The target was a HicB-like antitoxin from a viral metagenome, possibly one domain of the full protein. Its site comprised a helix and the loop following it.

Target sequence: MTYVYVVIENGDPYPAVYTSFAVAVSAAKVRHAETIIEELLEADGEPICSDLDVPENEITGKTLLYVEKGIHIEICKLPITSV

Starting antibody Fv: VH: EVQLVESGGGLIQPGGSLRLSCAASGLTISDYNMHWVRQAPGKGLEWVSVLSKDGSTDYADSVKGRFTISRNNSKNTLYLQMNSLRAEDTAIYYCARSDRRSLDSWGQGTLVTVSS VL: DIQMTQSPSSVSASVGDRVTITCRASQGINVLVAWYQQKPGKAPQLLIYASTRLQSGVPPRFSGSGSGTDFTLTITSLQPEDFASYYCQQSFNAHPWTFGGGTKVEIK

This is the structural model for those sequences.
């Protein structure tokens, strides 16, 4: 079974599908890089609320990530069916 | 204008103790993470310790268990209690404020010499 | 602990020269690098934070670049007041916030 990963942010899918979980996470990291940097600088060495280093949920195929300011991201592992 | 003024340095024998002070003006030290950084004569900068605004502390491994960072908020003063001093602790000690993950205000330093 | 390897340890240069100083982190640290200038007998002063952002009051001939592991401080058109020692510092981990070994910029 061949799988792809879809990234859904606050209900809106990214305009691509991804070949691995790691690549899907990287797409979210790139999209929110400036927000995460500002959060890190504001924290001045304390932990931040954003959490993009979540292990894949292999039981449900749906993994939840969070970026500060109410940005919720779901990475969905979906099978490709040719028939 | 932010000013940080260190005092309490001097000559001490190995095994001795000193307390450094950093008097602050133009900022309230409890609003910021405050740091000690040292520099041995002719050498580079070495991070020593932090006192976070929430009261938590951390130390470089080379000083852990021997040095204690603290503050007195009513005097707006940061302290470094240095016990069991060694020759390798000889340095200029700077206090500094961090903001945005960088040390944006520094004192002029106080010299500690640990020698027989 | 994250090691910061700074090079060169010294450079001889003339007024008007372009000077480039590099730091390499032992692991990825995003853009969480600061650069400091220290003149003889003085405390360090912050030049650049977050790899590329100029601290208020710093002349625009100073610039920083890099992300990940490789970082650069550049001085375009060196001035007499720029002869000093320069240090990078990572602030990626909670602590320690380790410094590079320093670069002394001297008059040729």
């Amino acid at each position: 079974m061949t799988y792809v990963y879809v990234v859904i942010e606050n209900g809106d899918p990214y305009p691509a599908v991804y070949t691995s979980f790691a690549v899907a996470v990287s797409a979210a990291k790139v999209r929110h890089a400036e927000t995460i940097i500002e959060e890190l600088l504001e924290a001045d060495g304390e932990p931040i609320c954003s959490d993009l280093d979540v292990p894949e949920n292999e039981i449900t195929g749906k993994t939840l990530l969070y970026v500060e300011k109410g940005i919720h991201i779901e990475i969905c592992k979906l099978p490709i069916t040719s028939v | 204008e932010v000013q940080l003024v260190e005092s309490g340095g001097g000559l001490i024998q190995p095994g001795g103790s000193l307390r450094l002070s950093c008097a602050a003006s133009g900022l309230t030290i409890s609003d910021y993470n405050m740091h000690w950084v040292r520099q041995a004569p002719g050498k580079g900068l070495e991070w020593v310790s932090v006192l976070s605004k929430d009261g938590s502390t951390d130390y470089a491994d080379s000083v852990k268990g021997r040095f204690t960072i603290s503050r007195n908020n009513s005097k707006n003063t940061l302290y470094l209690q240095m016990n069991s001093l060694r020759a390798e602790d000889t340095a200029i000690y700077y206090c500094a404020r961090s903001d945005r993950r960088s040390l944006d205000s520094w004192g002029q330093g106080t010299l500690v010499t640990v020698s027989s | 602990d994250i090691q910061m390897t700074q090079s060169p340890s010294s450079v001889s240069a003339s007024v008007g020269d372009r000077v480039t100083i590099t730091c390499r982190a032992s692991q990825g640290i995003n853009v969480l690098v600061a650069w400091y200038q220290q003149k003889p007998g003085k405390a360090p002063q912050l030049l650049i934070y977050a790899s590329t952002r100029l601290q208020s009051g710093v002349p625009p001939r100073f610039s920083g670049s890099g992300s990940g592991t490789d970082f650069t401080l550049t001085i375009t058109s060196l001035q007499p007041e720029d002869f000093a020692s320069y240090y990078c510092q990572q602030s990626f981990n909670a602590h320690p916030w380790t410094f590079g070994g320093g670069t002394k910029v001297e008059i040729k």

The helix contributed target I37, E38, L40, L41 and A43, and the loop D44, G45 and E46. Binder residues are marked HC (heavy chain) or LC (light chain) and numbered sequentially along each chain. All structures and binding outcomes came from computational prediction, not measurement.

## Trial 1

HC S52E+S98G+R101T and LC L32R replaced residues that, respectively, grazed target E46, hydrogen-bonded to D44, contacted L40, L41 and D44, and brushed both leucines. Predicted binding worsened greatly, and no reliable pose emerged. Lost D44 bonding and added acid near E46 were plausible causes.

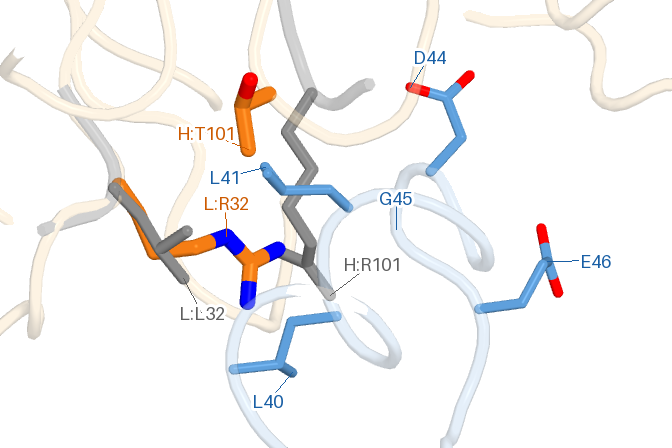
HC R101T and LC L32R overlaid on the earlier pose near target L40, L41 and D44, with old side chains gray, new ones orange and target residues blue. These views use one predicted model apiece and draw its polar contacts as dashes; the description keeps to bonds found in a majority of the models.

## Trial 2

HC S98R+R100H and LC L32I altered a hydrogen-bond partner of target D44, a salt-bridge partner of E38 and a light leucine contact. Together they shifted predicted binding sharply downward, leaving the pose uncertain. Arginine may have been too bulky to replace serine beside D44.

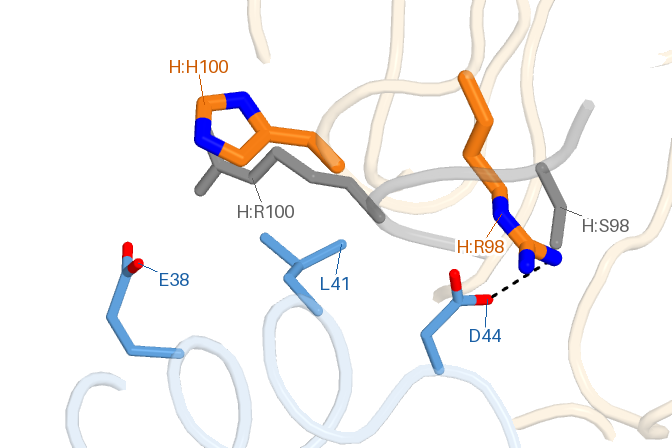
HC R100H+S98R with target E38, L41 and D44.

## Trial 3

HC S52Y+D54Q changed residues beside target E46, while LC A50D+R53S changed those packing on L41 and pairing with E34 and E38. The edits compromised predicted affinity. HC Y52 packed on G45 and E46 and bonded to the G45 backbone, but the lost salt bridges and an aspartate against hydrophobic L41 probably outweighed this.

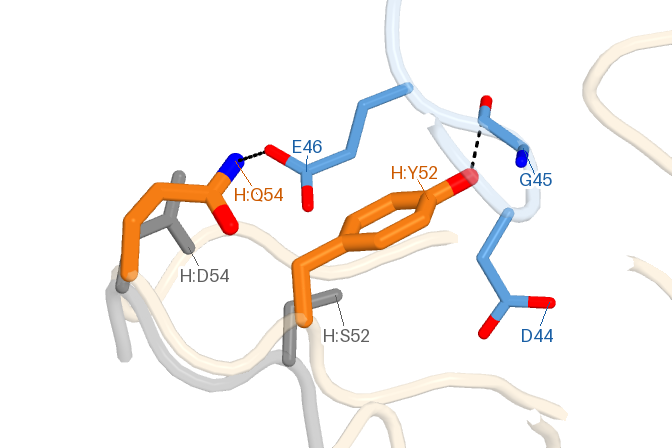
HC S52Y+D54Q with target D44, G45 and E46.

## Trial 4

In HC S56N and LC N30S+A94G, only LC N30 had touched the target, lightly, at I37 and L40. The variant gave a predicted affinity gain and became the working design. HC N56 grazed E46, LC S30 grazed only I37, and LC G94 made no stable contact. These small differences did not explain the gain.

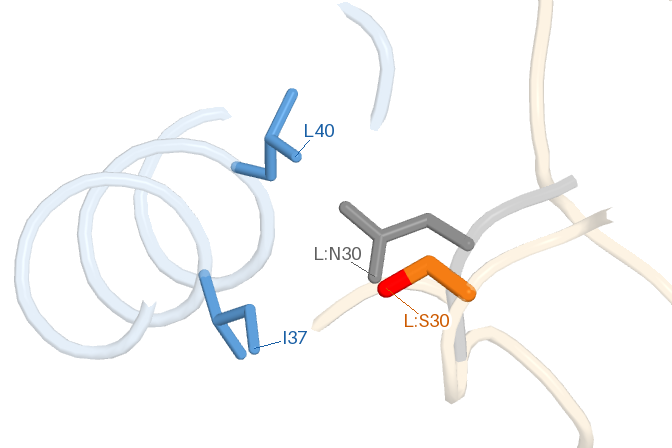
LC N30S with target I37 and L40.

## Trial 5

HC S52T and LC S51A+H95F replaced a serine grazing target E46 and two residues without stable contacts. In prediction, the variant performed like the working design and was not kept. HC T52 packed on E46 and LC F95 on G45, but the added packing brought no evident benefit.

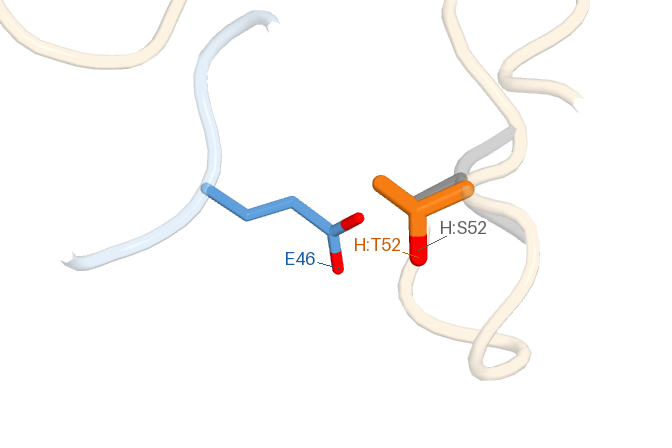
HC S52T with target E46.

## Trial 6

HC S52T+D99P+S102T and LC S30N altered slight contacts with target E46, D44 and I37. With these edits, engagement was predicted to be impaired. The contacts offered little explanation, and LC R53 even regained a salt bridge to E34. Proline may have constrained CDR-H3, or restoring LC N30 may have undone part of the earlier gain.

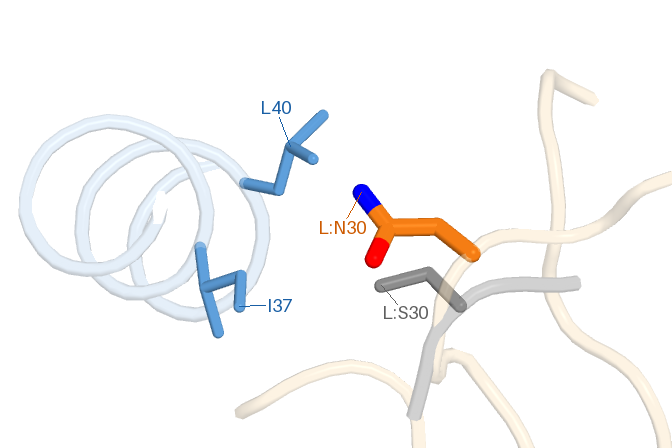
LC S30N with target I37 and L40.

## Trial 7

HC N33I+S98P+D99R replaced two residues hydrogen-bonded to target D44 and one grazing it; LC V31A shortened a contact with I37. The predicted verdict was much worse binding, without a dependable pose. Neither isoleucine nor proline has a side-chain hydrogen-bond donor, so D44 probably lost polar partners.

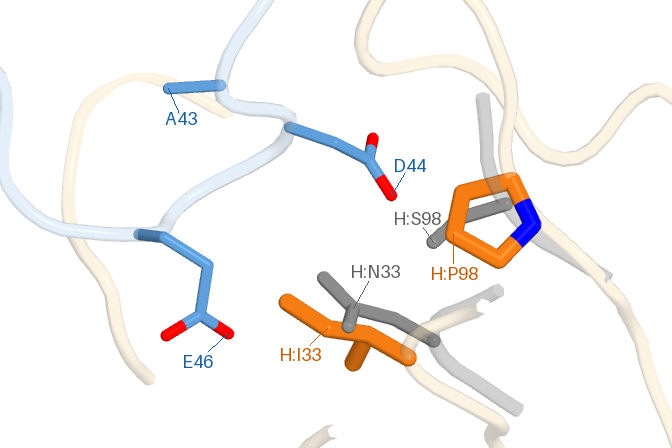
HC N33I+S98P overlaid on the earlier pose near target A43, D44 and E46.

## Trial 8

HC N33Y+S52Y+R101H changed residues that bonded to target D44, grazed E46, and lay against L40, L41 and D44. Placed in the working design, they shifted predicted binding very unfavorably, and no pose was convincing. The rings may have crowded the target loop.

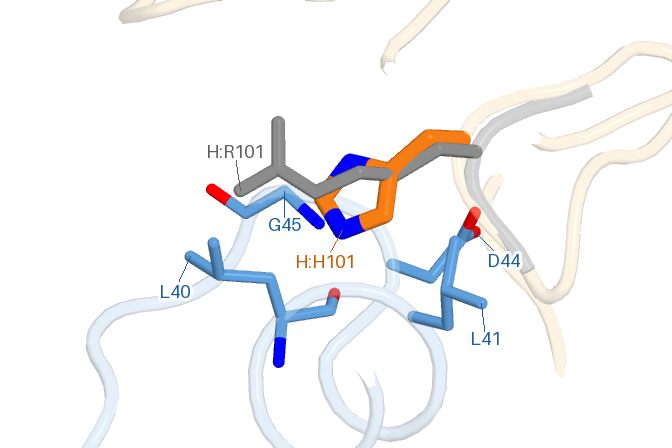
HC R101H overlaid on the earlier pose near target L40, L41, D44 and G45.

## Trial 9

HC D99P and LC V31I+R53L+G94K replaced, in order, a slight contact with target D44, packing on I37, a salt bridge to E38 and a noncontacting glycine. The edits severely compromised predicted affinity and left the pose unresolved. Leucine could not pair with E38, and proline may again have constrained CDR-H3.

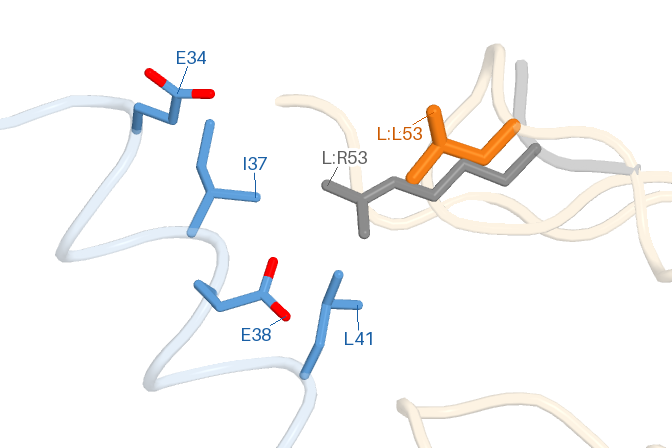
LC R53L with target E34, I37, E38 and L41.

## Trial 10

HC N56E+R100H+S102L changed two residues grazing target E46 and D44, and an arginine that packed on L41 and paired with E38 and E42. The variant showed a large predicted affinity loss, with no trustworthy pose. Removing positive charge while adding negative charge probably suited this acidic site poorly.

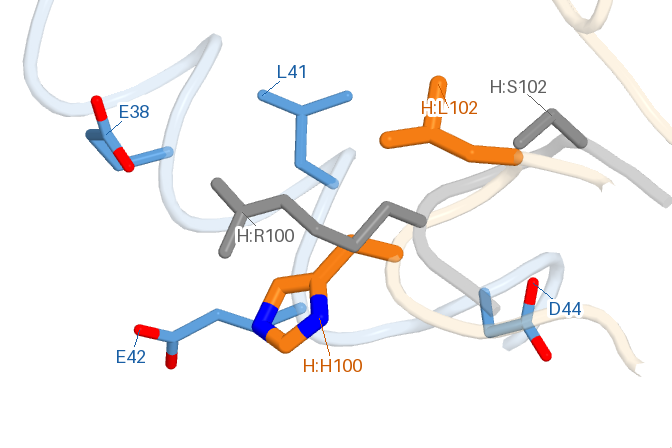
HC R100H+S102L with target E38, L41, E42 and D44.

## Trial 11

HC D54R+S98R and LC R53I replaced an acid near target E46, a serine bonded to D44 and the arginine paired with E38. The variant fell far short of the working design in prediction and lacked a reliable pose. Although arginine complements acids, any benefit was perhaps outweighed by crowding at D44 and the lost salt bridge.

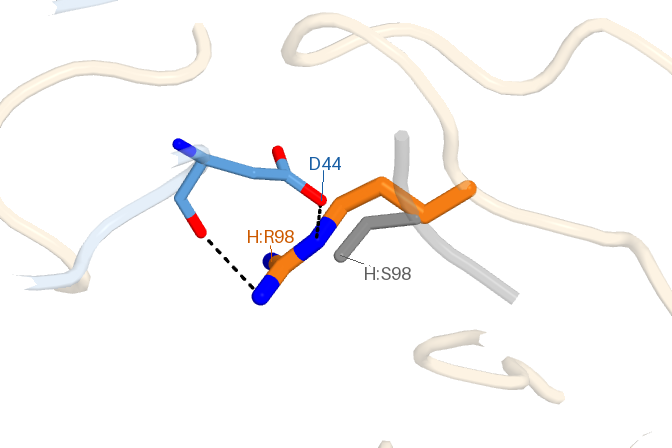
HC S98R with target D44.

## Trial 12

HC S52T+D99Q+R101G altered slight contacts with target E46 and D44, and removed a side chain packed against L40, L41 and D44. Engagement was predicted to be preserved, and the working design stayed unchanged. HC G101 kept the backbone hydrogen bond to D44, although HC N33 lost its bond to that residue's backbone. LC L32 and F92 now packed on L40 and LC N93 bonded to the I48 backbone, possibly compensating for the missing arginine.

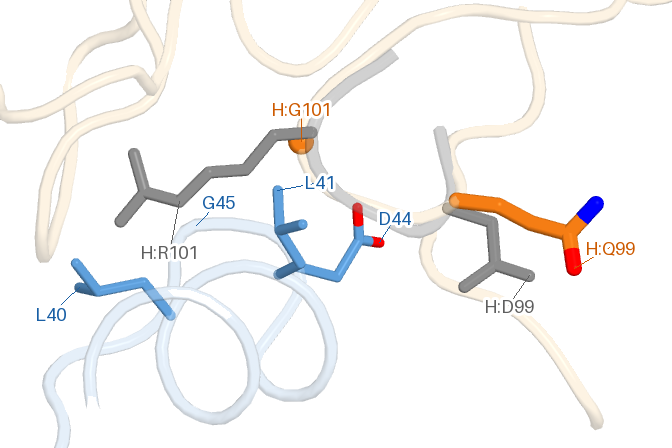
HC R101G+D99Q with target L40, L41, D44 and G45.

## Trial 13

HC S102H and LC V31A+L32I+R53P changed residues that grazed target D44, packed on I37, brushed L40 and L41, and paired with E38. Predicted binding worsened markedly. LC A31 and I32 packed on the helix, but LC P53 and HC H102 had no stable contacts. D44 also lost its bond to the HC R100 backbone and its packing with LC W97, which, with the missing salt bridge, likely contributed.

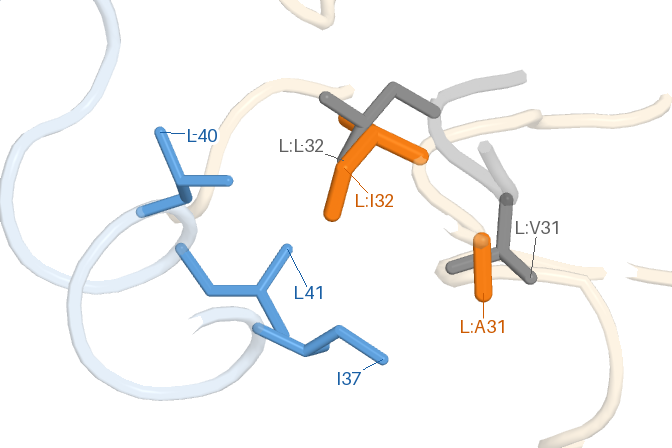
LC L32I+V31A with target I37, L40 and L41.

## Trial 14

HC N33D+D54A+R101S replaced residues bonded to target D44, close to E46, and packed on L40, L41 and D44. They shifted predicted binding unfavorably. The pose changed, with HC D33 near the like-charged target D51 and HC S101 bonded to target D53. Repulsion between the new aspartate and D44 may have displaced the binder.

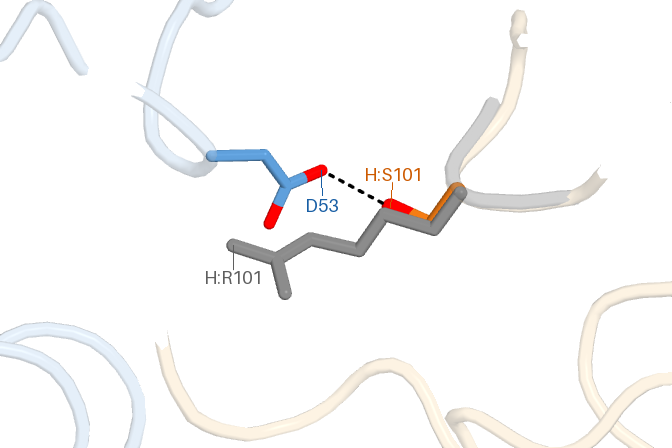
HC R101S with target D53, the earlier binder overlaid on the variant's pose.

## Trial 15

HC S52T+D54S+D99Q and LC H95F replaced a serine grazing target E46, an acid close to E46, an acid grazing D44 and a noncontacting histidine. The edits boosted predicted affinity, giving a new working design. HC S54 hydrogen-bonded to E46, HC T52 packed on it, HC Q99 still grazed D44, and LC F95 packed on G45. The other edits had appeared in neutral trials, so exchanging repulsion for a hydrogen bond at HC 54 probably helped, although it was never tested alone.

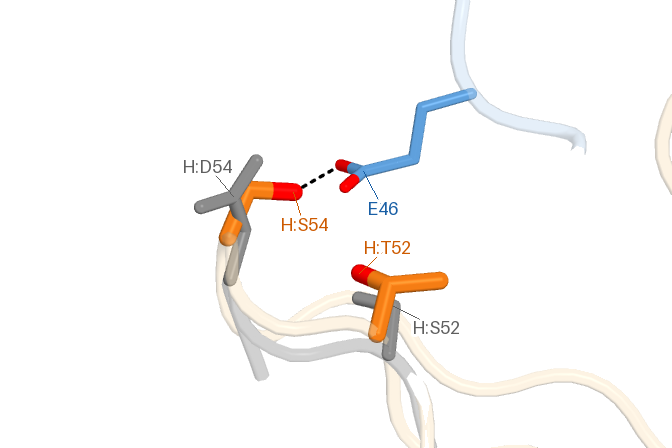
HC D54S+S52T with target E46.

## Trial 16

HC R100N+R101Q and LC R53F+F95N replaced the CDR-H3 arginines contacting target L40, L41 and D44, the partner of E38, and the ring on G45. The result was a steep predicted affinity loss and an uncertain pose. Stripping three positive charges probably weakened attraction to the acidic surface.

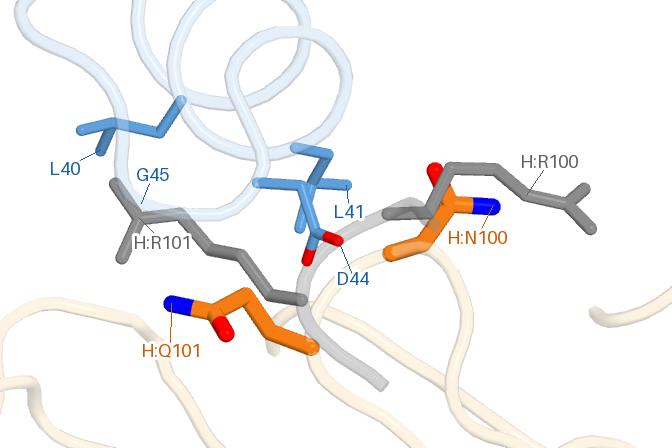
HC R101Q+R100N with target L40, L41, D44 and G45.

## Trial 17

HC S54G+R101L and LC A50K changed residues bonded to target E46, bonded to the L40 backbone, and packed on L41. The variant was predicted to underperform the working design. HC L101 retained the arginine's packing and backbone bond to D44, and LC K50 packed on I37 and L41. The lost hydrogen bonds to E46 and L40 may have been responsible.

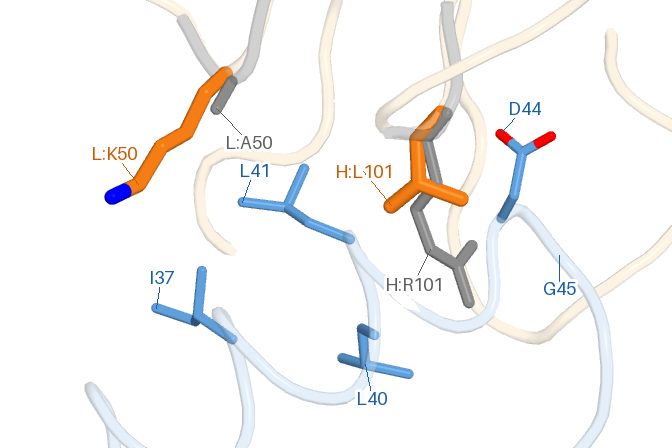
HC R101L and LC A50K with target I37, L40, L41, D44 and G45.

## Final design

The best design came from trial 15 and carried HC S52T+D54S+S56N+D99Q and LC N30S+A94G+H95F. Its predicted binding was far better than that of the starting design, and its modelled interface was moderately confident.

Final sequence: VH: EVQLVESGGGLIQPGGSLRLSCAASGLTISDYNMHWVRQAPGKGLEWVSVLTKSGNTDYADSVKGRFTISRNNSKNTLYLQMNSLRAEDTAIYYCARSQRRSLDSWGQGTLVTVSS VL: DIQMTQSPSSVSASVGDRVTITCRASQGISVLVAWYQQKPGKAPQLLIYASTRLQSGVPPRFSGSGSGTDFTLTITSLQPEDFASYYCQQSFNGFPWTFGGGTKVEIK

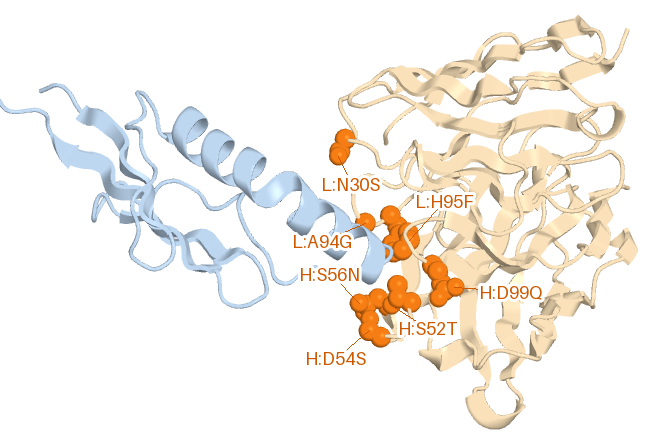
The final complex, with the target pale blue, the binder pale orange and side chains differing from the start as orange spheres.

The predictions favored surrounding target D44 with small hydrogen-bond donors at HC N33 and S98, the backbone of HC R100 and R101, and the ring of LC W97. On the helix, they favored small hydrophobic residues at LC V31 and A50 against I37 and L41, arginine at HC 100 packing on L41, and LC R53 pairing with E38. The HC R101 side chain covered L40 but was dispensable in one combination. Along the loop, they favored small hydroxyl-bearing residues at HC 52 and 54 beside E46, with LC F95 on G45.

Although edits were only tested in groups, the predictions argued against adding acids near the site, replacing HC N33, S98 or R100, putting proline in CDR-H3, or giving up LC R53.